Engineer: The chemical problem here is a site that is mostly greasy but not entirely. Leucine, isoleucine, valine and phenylalanine side chains lie beside histidine, lysine and glutamine, and strand backbone is available for hydrogen bonds. A binder has to cover the grease without burying polar groups that have no partner. The target is the FabA/FabZ-type beta-hydroxyacyl-(acyl-carrier-protein) dehydratase from Flavobacteriaceae, possibly one domain of it, an enzyme family that works in fatty acid synthesis.

Target sequence: MLIKGFYTVLKTTVVDTNTIHVTIKLNKDHDVFNGHFPGNPITPGVCMIQTIKEITQDQVNSTLFLQTISNIKFTALINPNINAELILELSIIEDNNTVKIKNITKFTDGTIALKCNGTFIKN

Starting minibinder, 87 residues: SNELKYIVLGVGLKDGKYIVAIMNKDGKIEEYELEKDEDNYVRGTLKLDGKEINFTIKLKKEPKDPLDIMFEIHSLIEKIIFDIFLQ

The predicted pose of the binder on its target:
Amino acid sequence: MLIKGFYTVLKTTVVDTNTIHVTIKLNKDHDVFNGHFPGNPITPGVCMIQTIKEITQDQVNSTLFLQTISNIKFTALINPNINAELILELSIIEDNNTVKIKNITKFTDGTIALKCNGTFIKN
Amino acid sequence: SNELKYIVLGVGLKDGKYIVAIMNKDGKIEEYELEKDEDNYVRGTLKLDGKEINFTIKLKKEPKDPLDIMFEIHSLIEKIIFDIFLQ
Repeated sequence: MLIKGFYTVLKTTVVDTNTIHVTIKLNKDHDVFNGHFPGNPITPGVCMIQTIKEITQDQVNSTLFLQTISNIKFTALINPNINAELILELSIIEDNNTVKIKNITKFTDGTIALKCNGTFIKN
Repeated sequence: SNELKYIVLGVGLKDGKYIVAIMNKDGKIEEYELEKDEDNYVRGTLKLDGKEINFTIKLKKEPKDPLDIMFEIHSLIEKIIFDIFLQ
């Protein structure tokens, strides 16, 4: 499921063999925020998980299906009217048909908003 | 008619179970395990304002991707909270 126009990638930095940092900007005017909530847009965590999946698909050049999200922790509200820029610190390890990720999503000041580990299966 | 007191932050998948994370009015984040059966009913109990709220929601037919299920759970739980605490 592609959430069209939800975010844009501003930059991708390769940190090491398996790790990238992806800076994104959320579109505060996206229709997903109309229902979340009048005057106070709050990013659904599922939209962040979809974003992480899409970025991972681009990195491994494969369509992915979510198998597991583990150690998930939502630690701050993401309000694109207050701060639309996020840094996804993403570790990606491919093993045949399996893709494992570790994600830490931060605001630009280093405050953590979301942490999770995931396992995807290549389609 | 009041301000939002509970915010659904997201839905996760943890040890084979769906988990909803809700921020309460004090800023504390609580996680609730949900049970999904073979007929695509999802059941859970929320603890909001000292009350236990039992719910059952019906998912759309034939969701294949757990992430689609998570989106639907998020939306339906938000509606439950809205119906209880907001206008």

What supports the judgments that follow?

Analyst: Only computation: the structures are predicted, and each effect is called from a structure prediction model's interface score, with no laboratory measurement behind it. In the starting model, the binder's first strand and first helix do most of the work. L9 pairs with the backbone of target G45, and the helix lays L67, M70 and F71 over target residues such as V46, I49 and Q50. Binder D65 forms a salt bridge with target K53.

Engineer: Start on the first strand, with L to D at position 9. What does that do?

Analyst: The modelled interface deteriorates, so the parent stays as it is. L9 lies against target F74 and L77 while its backbone bonds with G45. D9 keeps all of those contacts in the model, so the contact list alone does not explain the loss. The likely reason is charge: an acid is poorly suited to sitting against phenylalanine and leucine.

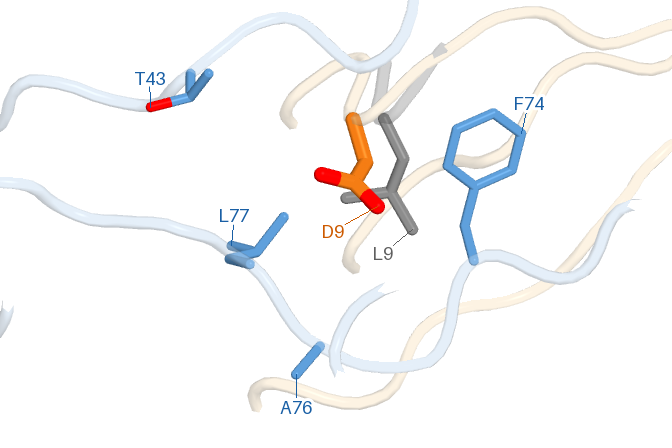
L to D at position 9, with the old side chain gray, the new one orange and target residues T43, F74, A76 and L77 blue. Here and below, any dashes link polar atoms that lie close in one sampled model; the text counts only contacts that most of the models share.

Engineer: Now the helix. How does F to M at position 71 fare?

Analyst: Predicted affinity decreases, and the mutant is set aside. The parent's F71 covers target M1, V46, C47 and Q50. M71 holds on to V46 and Q50 but loses M1 and C47. Methionine is greasy too, so the inference is that the broad aromatic ring fills this spot better.

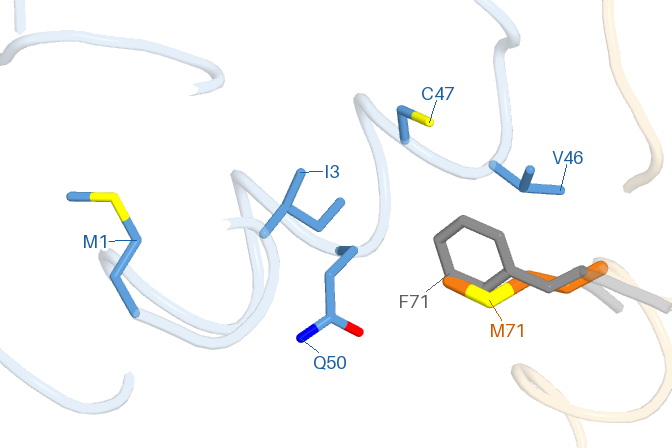
F to M at position 71, beside target residues M1, I3, V46, C47 and Q50.

Engineer: And F to L at the same position?

Analyst: This one is worse than the parent as well, by the model's reckoning. L71 reaches only V46. Its neighbors partly compensate, with L67 now touching target L66 and M70 touching V46, yet the modelled interface still weakens. Lost size at position 71 is the probable cause.

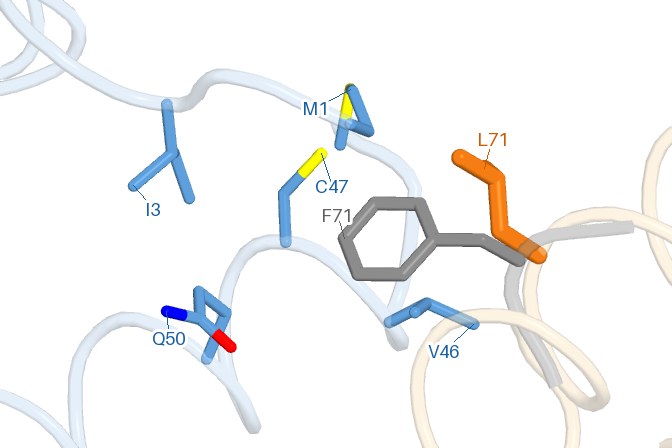
F to L at position 71, beside target residues M1, I3, V46, C47 and Q50.

Engineer: Further along the helix, take a double mutant: H to Q at position 74 and E to T at position 78.

Analyst: The modelled interface improves, and this mutant becomes the parent. Q74 keeps the histidine's contacts with target P44 and V46. At position 78, the glutamate's hydrogen bond to target H36 disappears, and T78 rests against F37 instead. That bond therefore seems dispensable, at least in this pairing. The two substitutions came together, so neither can claim the gain.

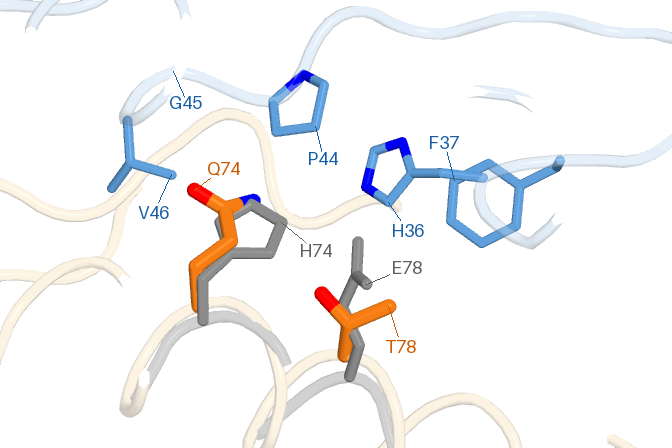
H to Q at position 74 and E to T at position 78, near target residues H36, F37, P44, G45 and V46.

Engineer: On that parent, try K to Y at position 14, at the end of the first strand, with I to R at position 19 on the second.

Analyst: Predicted affinity is essentially unchanged, and the pair is not carried forward. K14 only grazes target N71, whereas Y14 settles on S70. Position 19 has no lasting target contact with either residue. I7 also picks up F37. A small serine probably offers a tyrosine ring little to grip.

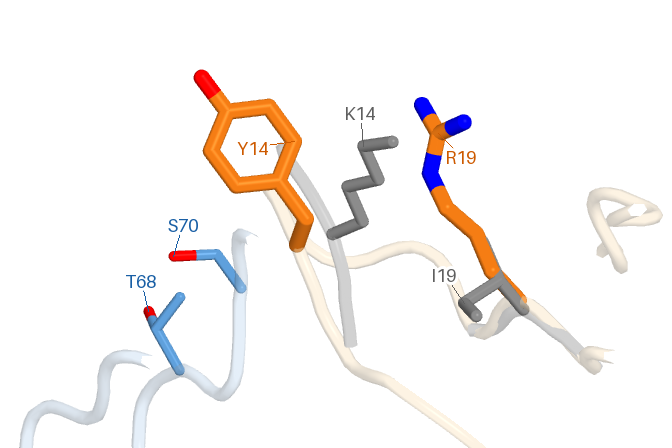
K to Y at position 14 and I to R at position 19, with the old binder laid onto the new pose and target residues T68 and S70 drawn.

Engineer: What about the start of the helix, with P to Q at position 66 and L to Y at position 67?

Analyst: The modelled interface deteriorates sharply, and the parent is kept. In the parent, P66 touches target L66, and L67 sits on I49 and Q50. The model no longer places the mutant reliably, so there are no new contacts to compare. Tyrosine is larger and more polar than leucine, which may not suit this spot, but the proline changed too and the blame can't be divided.

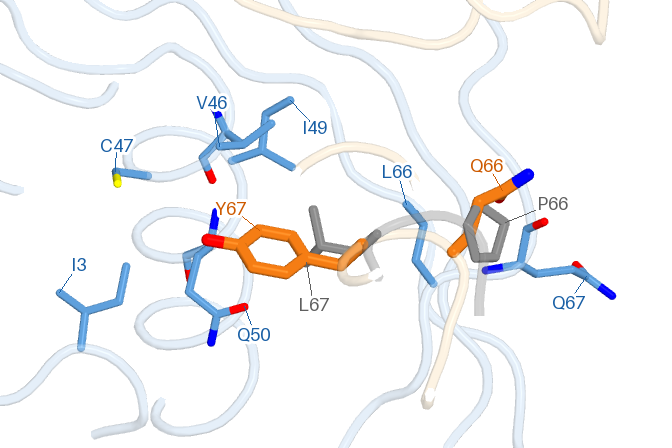
P to Q at position 66 and L to Y at position 67, laid onto the earlier design's pose, with target residues I3, V46, C47, I49, Q50, L66 and Q67.

Engineer: Back to the strands: I to L at position 7 and M to Y at position 23.

Analyst: Predicted affinity decreases, so this pair is dropped. I7 spans target I42 and L77, but L7 keeps only I42. M23 also leans on L77, and Y23 finds no stable partner. A21 loses F74 as well, while F82 gains F37. The net effect is that L77 loses both of these greasy neighbors, a plausible reason for the decline, though the model doesn't show which substitution matters more.

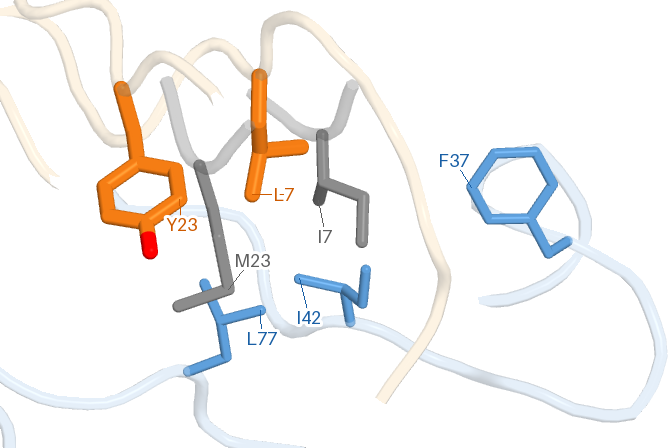
I to L at position 7 and M to Y at position 23, near target residues F37, I42 and L77.

Engineer: Next, N to D at position 2, near the binder's start, together with L to S at position 67.

Analyst: A large loss: the modelled interface falls far below the parent's, which remains in place. N2 has no steady target contact, while L67 covers I49 and Q50. The mutant's pose is too uncertain to read contacts from. Serine is small and polar, a poor replacement for leucine over isoleucine, so position 67 is the likelier culprit, though this pair doesn't prove it.

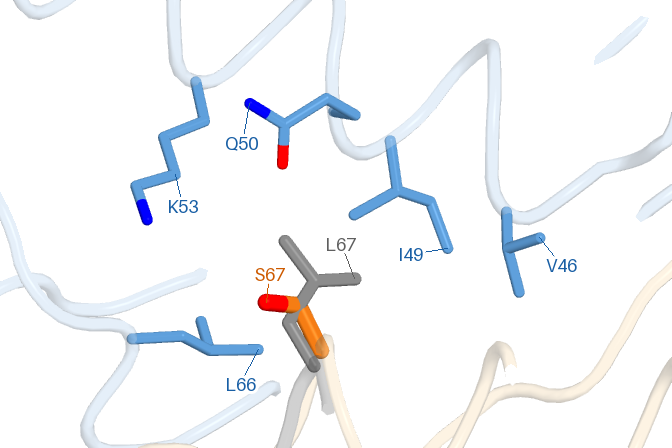
L to S at position 67, laid onto the earlier design's pose, with target residues V46, I49, Q50, K53 and L66.

Engineer: Consider L to V at position 13 on the first strand, with F to M at position 71.

Analyst: The modelled interface deteriorates, and the parent holds. V13 keeps the leucine's contact with target I69 and adds a backbone hydrogen bond with I72. M71 keeps V46 and Q50 but gives up C47. The result fits the earlier loss from the same methionine on its own, although the valine's share remains unknown.

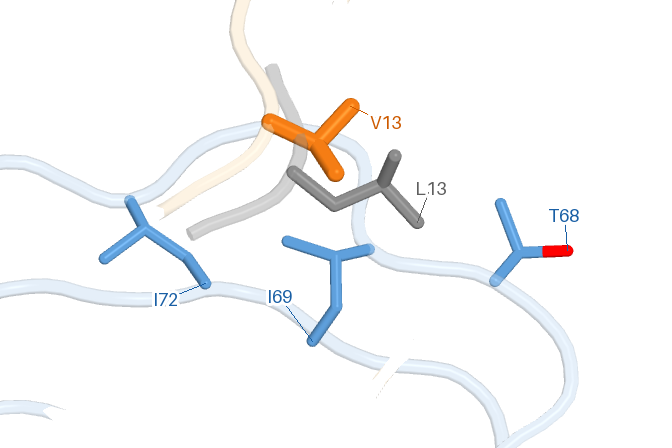
L to V at position 13, near target residues T68, I69 and I72.

Engineer: Then G to A at position 12, on the same strand, and L to A at position 67.

Analyst: Predicted affinity decreases greatly, and nothing is carried forward. G12 merely brushes target I72 and F74, whereas L67 rests on I49 and Q50. Once more the mutant has no dependable pose. Alanine is greasy but short, so it probably can't cover what leucine covers at position 67. The effect of A12 is hidden by the pairing.

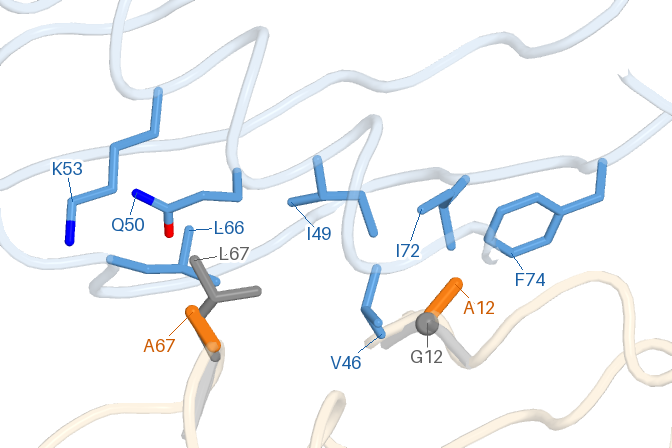
G to A at position 12 and L to A at position 67, laid onto the earlier design's pose, with target residues V46, I49, Q50, K53, L66, I72 and F74.

Engineer: How about V to A at position 8, on the first strand, with T to I at position 78 on the helix?

Analyst: The modelled interface is much worse, and the parent stands. The contacts don't explain it: A8 skims target H36 just as V8 does, and I78 keeps F37 while adding H36. More contact does not bring a better prediction here, and the two substitutions can't be separated.

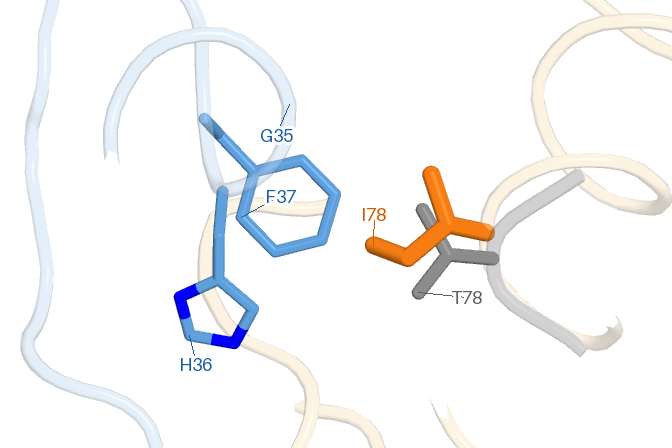
T to I at position 78, with the old binder laid onto the new pose and target residues G35, H36 and F37 drawn.

Engineer: Now G to Y at position 12, alone.

Analyst: The modelled interface improves, and this mutant is the new parent. Where glycine had no side chain to offer, Y12 lies on target I69 and I72. Other contacts appear too: the backbone of D15 bonds to T68, L67 reaches K53, and M70 reaches V46. The simplest inference is that an aromatic ring covers isoleucines that glycine leaves open.

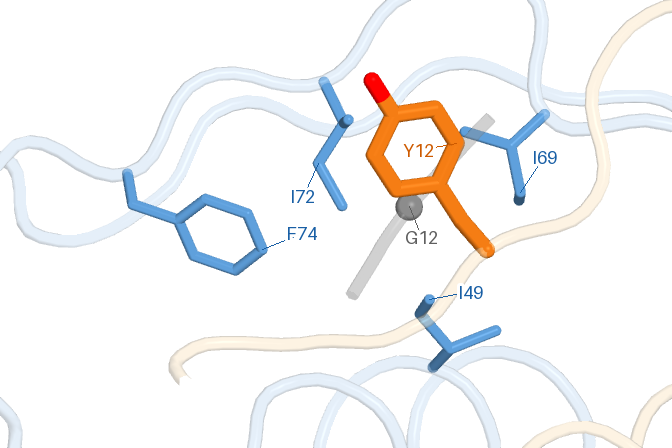
G to Y at position 12, near target residues I49, I69, I72 and F74.

Engineer: With Y12 in place, return to the helix for M to L at position 70 plus F to M at position 71.

Analyst: Predicted affinity decreases by a wide margin, so the parent is retained. M70 covers V46, I49 and L66, but L70 only skims V46 and L66. M71 keeps I3, V46 and Q50 and loses C47. Q74 also swaps its hydrogen bond to the H36 side chain for one to the backbone of V46. Thinner greasy cover at two adjacent positions is a reasonable explanation, but this mutant doesn't apportion the loss.

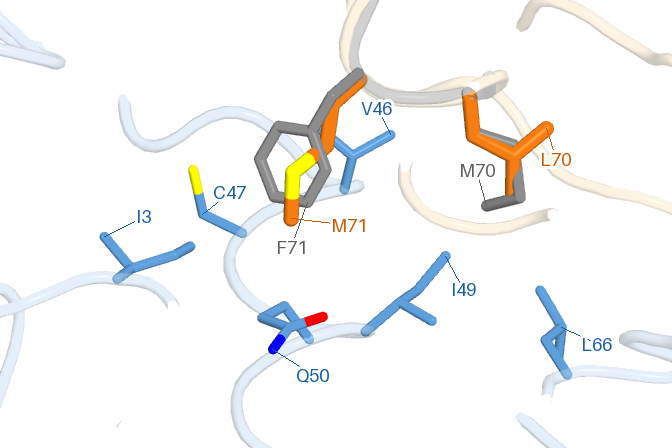
M to L at position 70 and F to M at position 71, near target residues I3, V46, C47, I49, Q50 and L66.

Engineer: What does M to L at position 70 do by itself?

Analyst: There is no clear change in the modelled interface, and the parent is kept. L70 again loses I49 and only lightly meets V46 and L66, but L67 gains L66, which may offset the loss. So leucine at position 70 doesn't account for the double mutant's large drop. That points to M71, or to the combination.

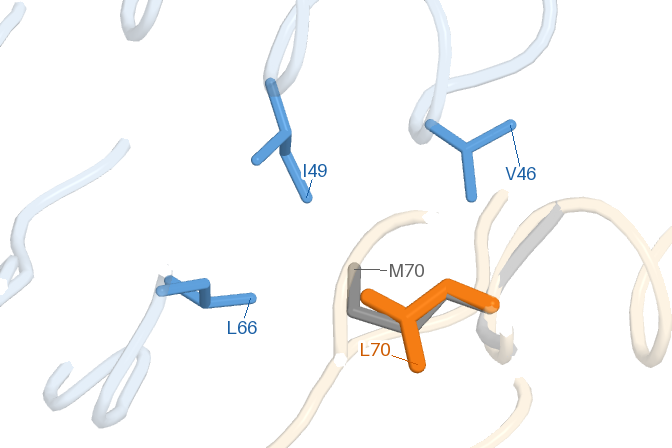
M to L at position 70, near target residues V46, I49 and L66.

Engineer: Position 74 now holds glutamine. What about Q to Y there?

Analyst: The modelled interface deteriorates, and the glutamine stays. Y74 keeps the hydrogen bond to H36 and the contacts with P44 and V46, and even adds packing against H36. L67 gains L66 too. Nothing in those contacts accounts for the loss. Tyrosine's bulk may be awkward here, but that is only a guess.

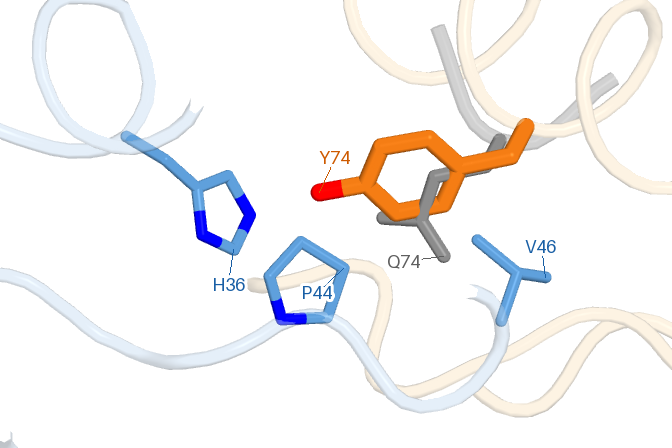
Q to Y at position 74, near target residues H36, P44 and V46.

Engineer: Try a pair: V to T at position 8 on the first strand and I to D at position 69 on the helix.

Analyst: Predicted affinity increases, and the pair enters the parent. The contacts offer no explanation. T8 loses even the slight touch on H36, D69 has no steady target contact, as was true of I69, and Q74 loses its hydrogen bond to H36. Both substitutions replace a greasy side chain with a polar one where the target isn't firmly engaged, which may suit exposure to water. Credit belongs to the pair only.

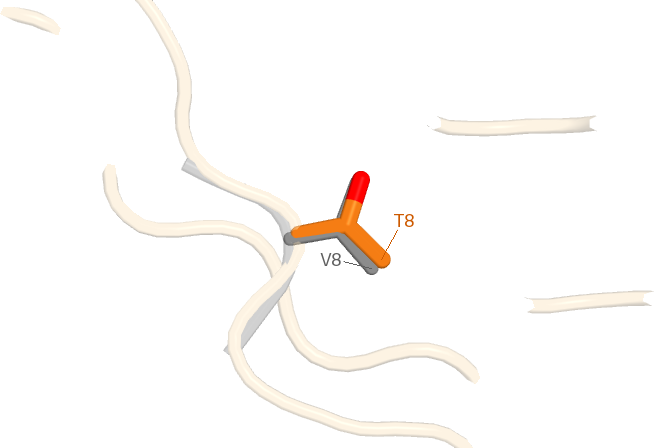
V to T at position 8, where no target residue is close enough to be drawn.

Engineer: On this parent, take L to N at position 9 and M to F at position 70.

Analyst: The modelled interface collapses to far below the parent's, and the pair is rejected. L9 bonds with the G45 backbone and covers F74, and M70 covers V46, I49 and L66. No trustworthy pose exists for the mutant. Polar asparagine is a doubtful match for F74, in line with the loss from aspartate, but F70 may contribute as well.

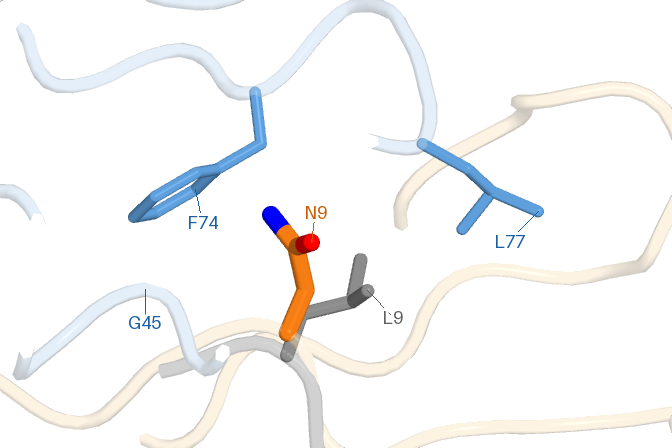
L to N at position 9, near target residues G45, F74 and L77.

Engineer: And M to L at position 70, now that T8 and D69 are present?

Analyst: Predicted affinity holds level, so the parent doesn't change. L70 makes lighter contact with V46 and L66 and loses I49, as before. L67 gains L66, and the backbone of L13 bonds to T68. Those gains may balance the thinner cover, and the two greasy side chains look interchangeable in the predictions.

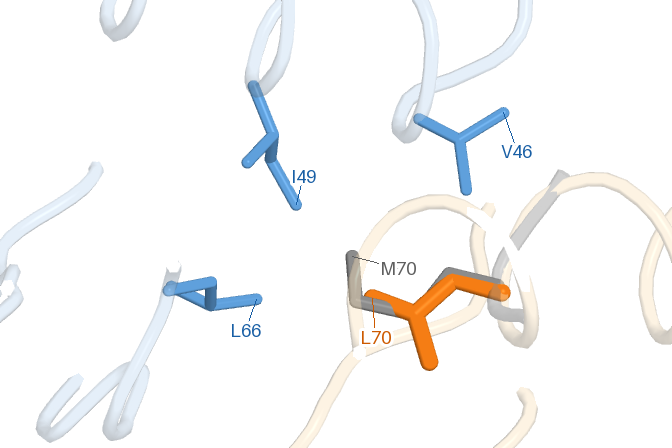
M to L at position 70, near target residues V46, I49 and L66.

Engineer: Last, M to F at position 23, on the second strand.

Analyst: The modelled interface neither gains nor loses noticeably, and methionine stays. F23 keeps the contact with L77, while Q74 lets go of P44. Both side chains are greasy and large enough to cover that leucine, which probably explains the tie.

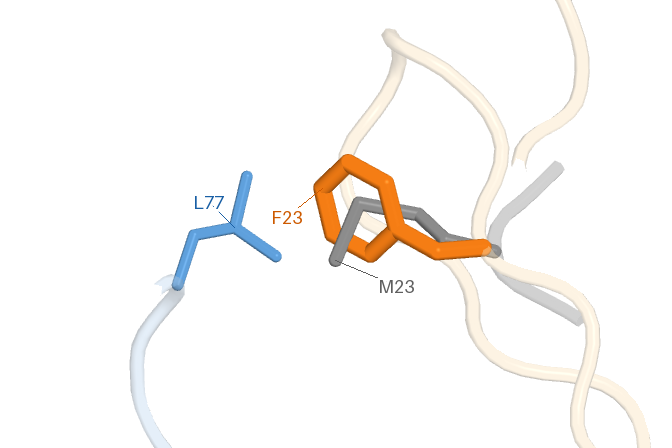
M to F at position 23, near target residue L77.

Engineer: Which design is the overall best, then?

Analyst: The parent carrying T8, Y12, D69, Q74 and T78. Its modelled interface is far better than the starting design's, and its pose is predicted with confidence.

Final design: SNELKYITLGVYLKDGKYIVAIMNKDGKIEEYELEKDEDNYVRGTLKLDGKEINFTIKLKKEPKDPLDDMFEIQSLITKIIFDIFLQ

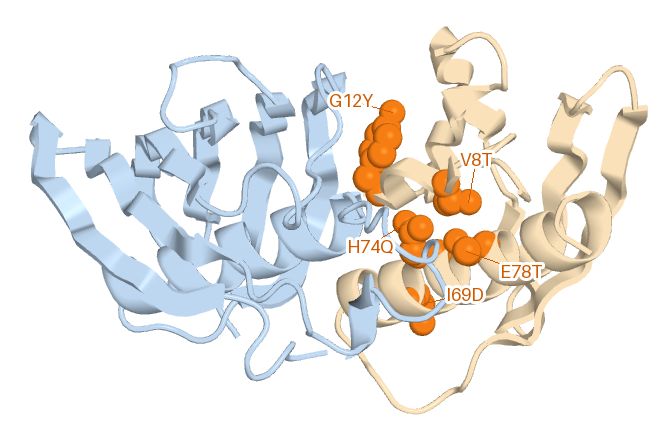
The whole final complex, with the target pale blue, the binder pale orange and the side chains that differ from the start shown as orange spheres.

Engineer: What does this target want from a binder?

Analyst: The predictions favor a greasy helix face against V46, C47, I49 and Q50. Position 71 gives the clearest lesson: it wants phenylalanine, since methionine and leucine each lose on their own. Position 67 appears to want leucine. Tyrosine, serine and alanine all came with large losses, though always beside another substitution. Position 70 accepts methionine or leucine.

On the first strand, position 9 favors a greasy side chain facing F74. Aspartate is worse alone, and asparagine fared badly in a pair. Position 12 favors tyrosine over I69 and I72. On the second strand, position 23 takes methionine or phenylalanine against L77.

At the edges, glutamine is preferred to tyrosine at position 74, and threonine at position 78 did well alongside that glutamine. The polar pair at positions 8 and 69 is favored only as a pair. D65, with its salt bridge to K53, is worth keeping, though no mutant tested it.

What to avoid is charge against F74, a smaller side chain at position 71, and the assumption that more contacts mean a better interface. The substitutions at positions 74 and 78 show why: some that kept or added contacts were still predicted to be worse.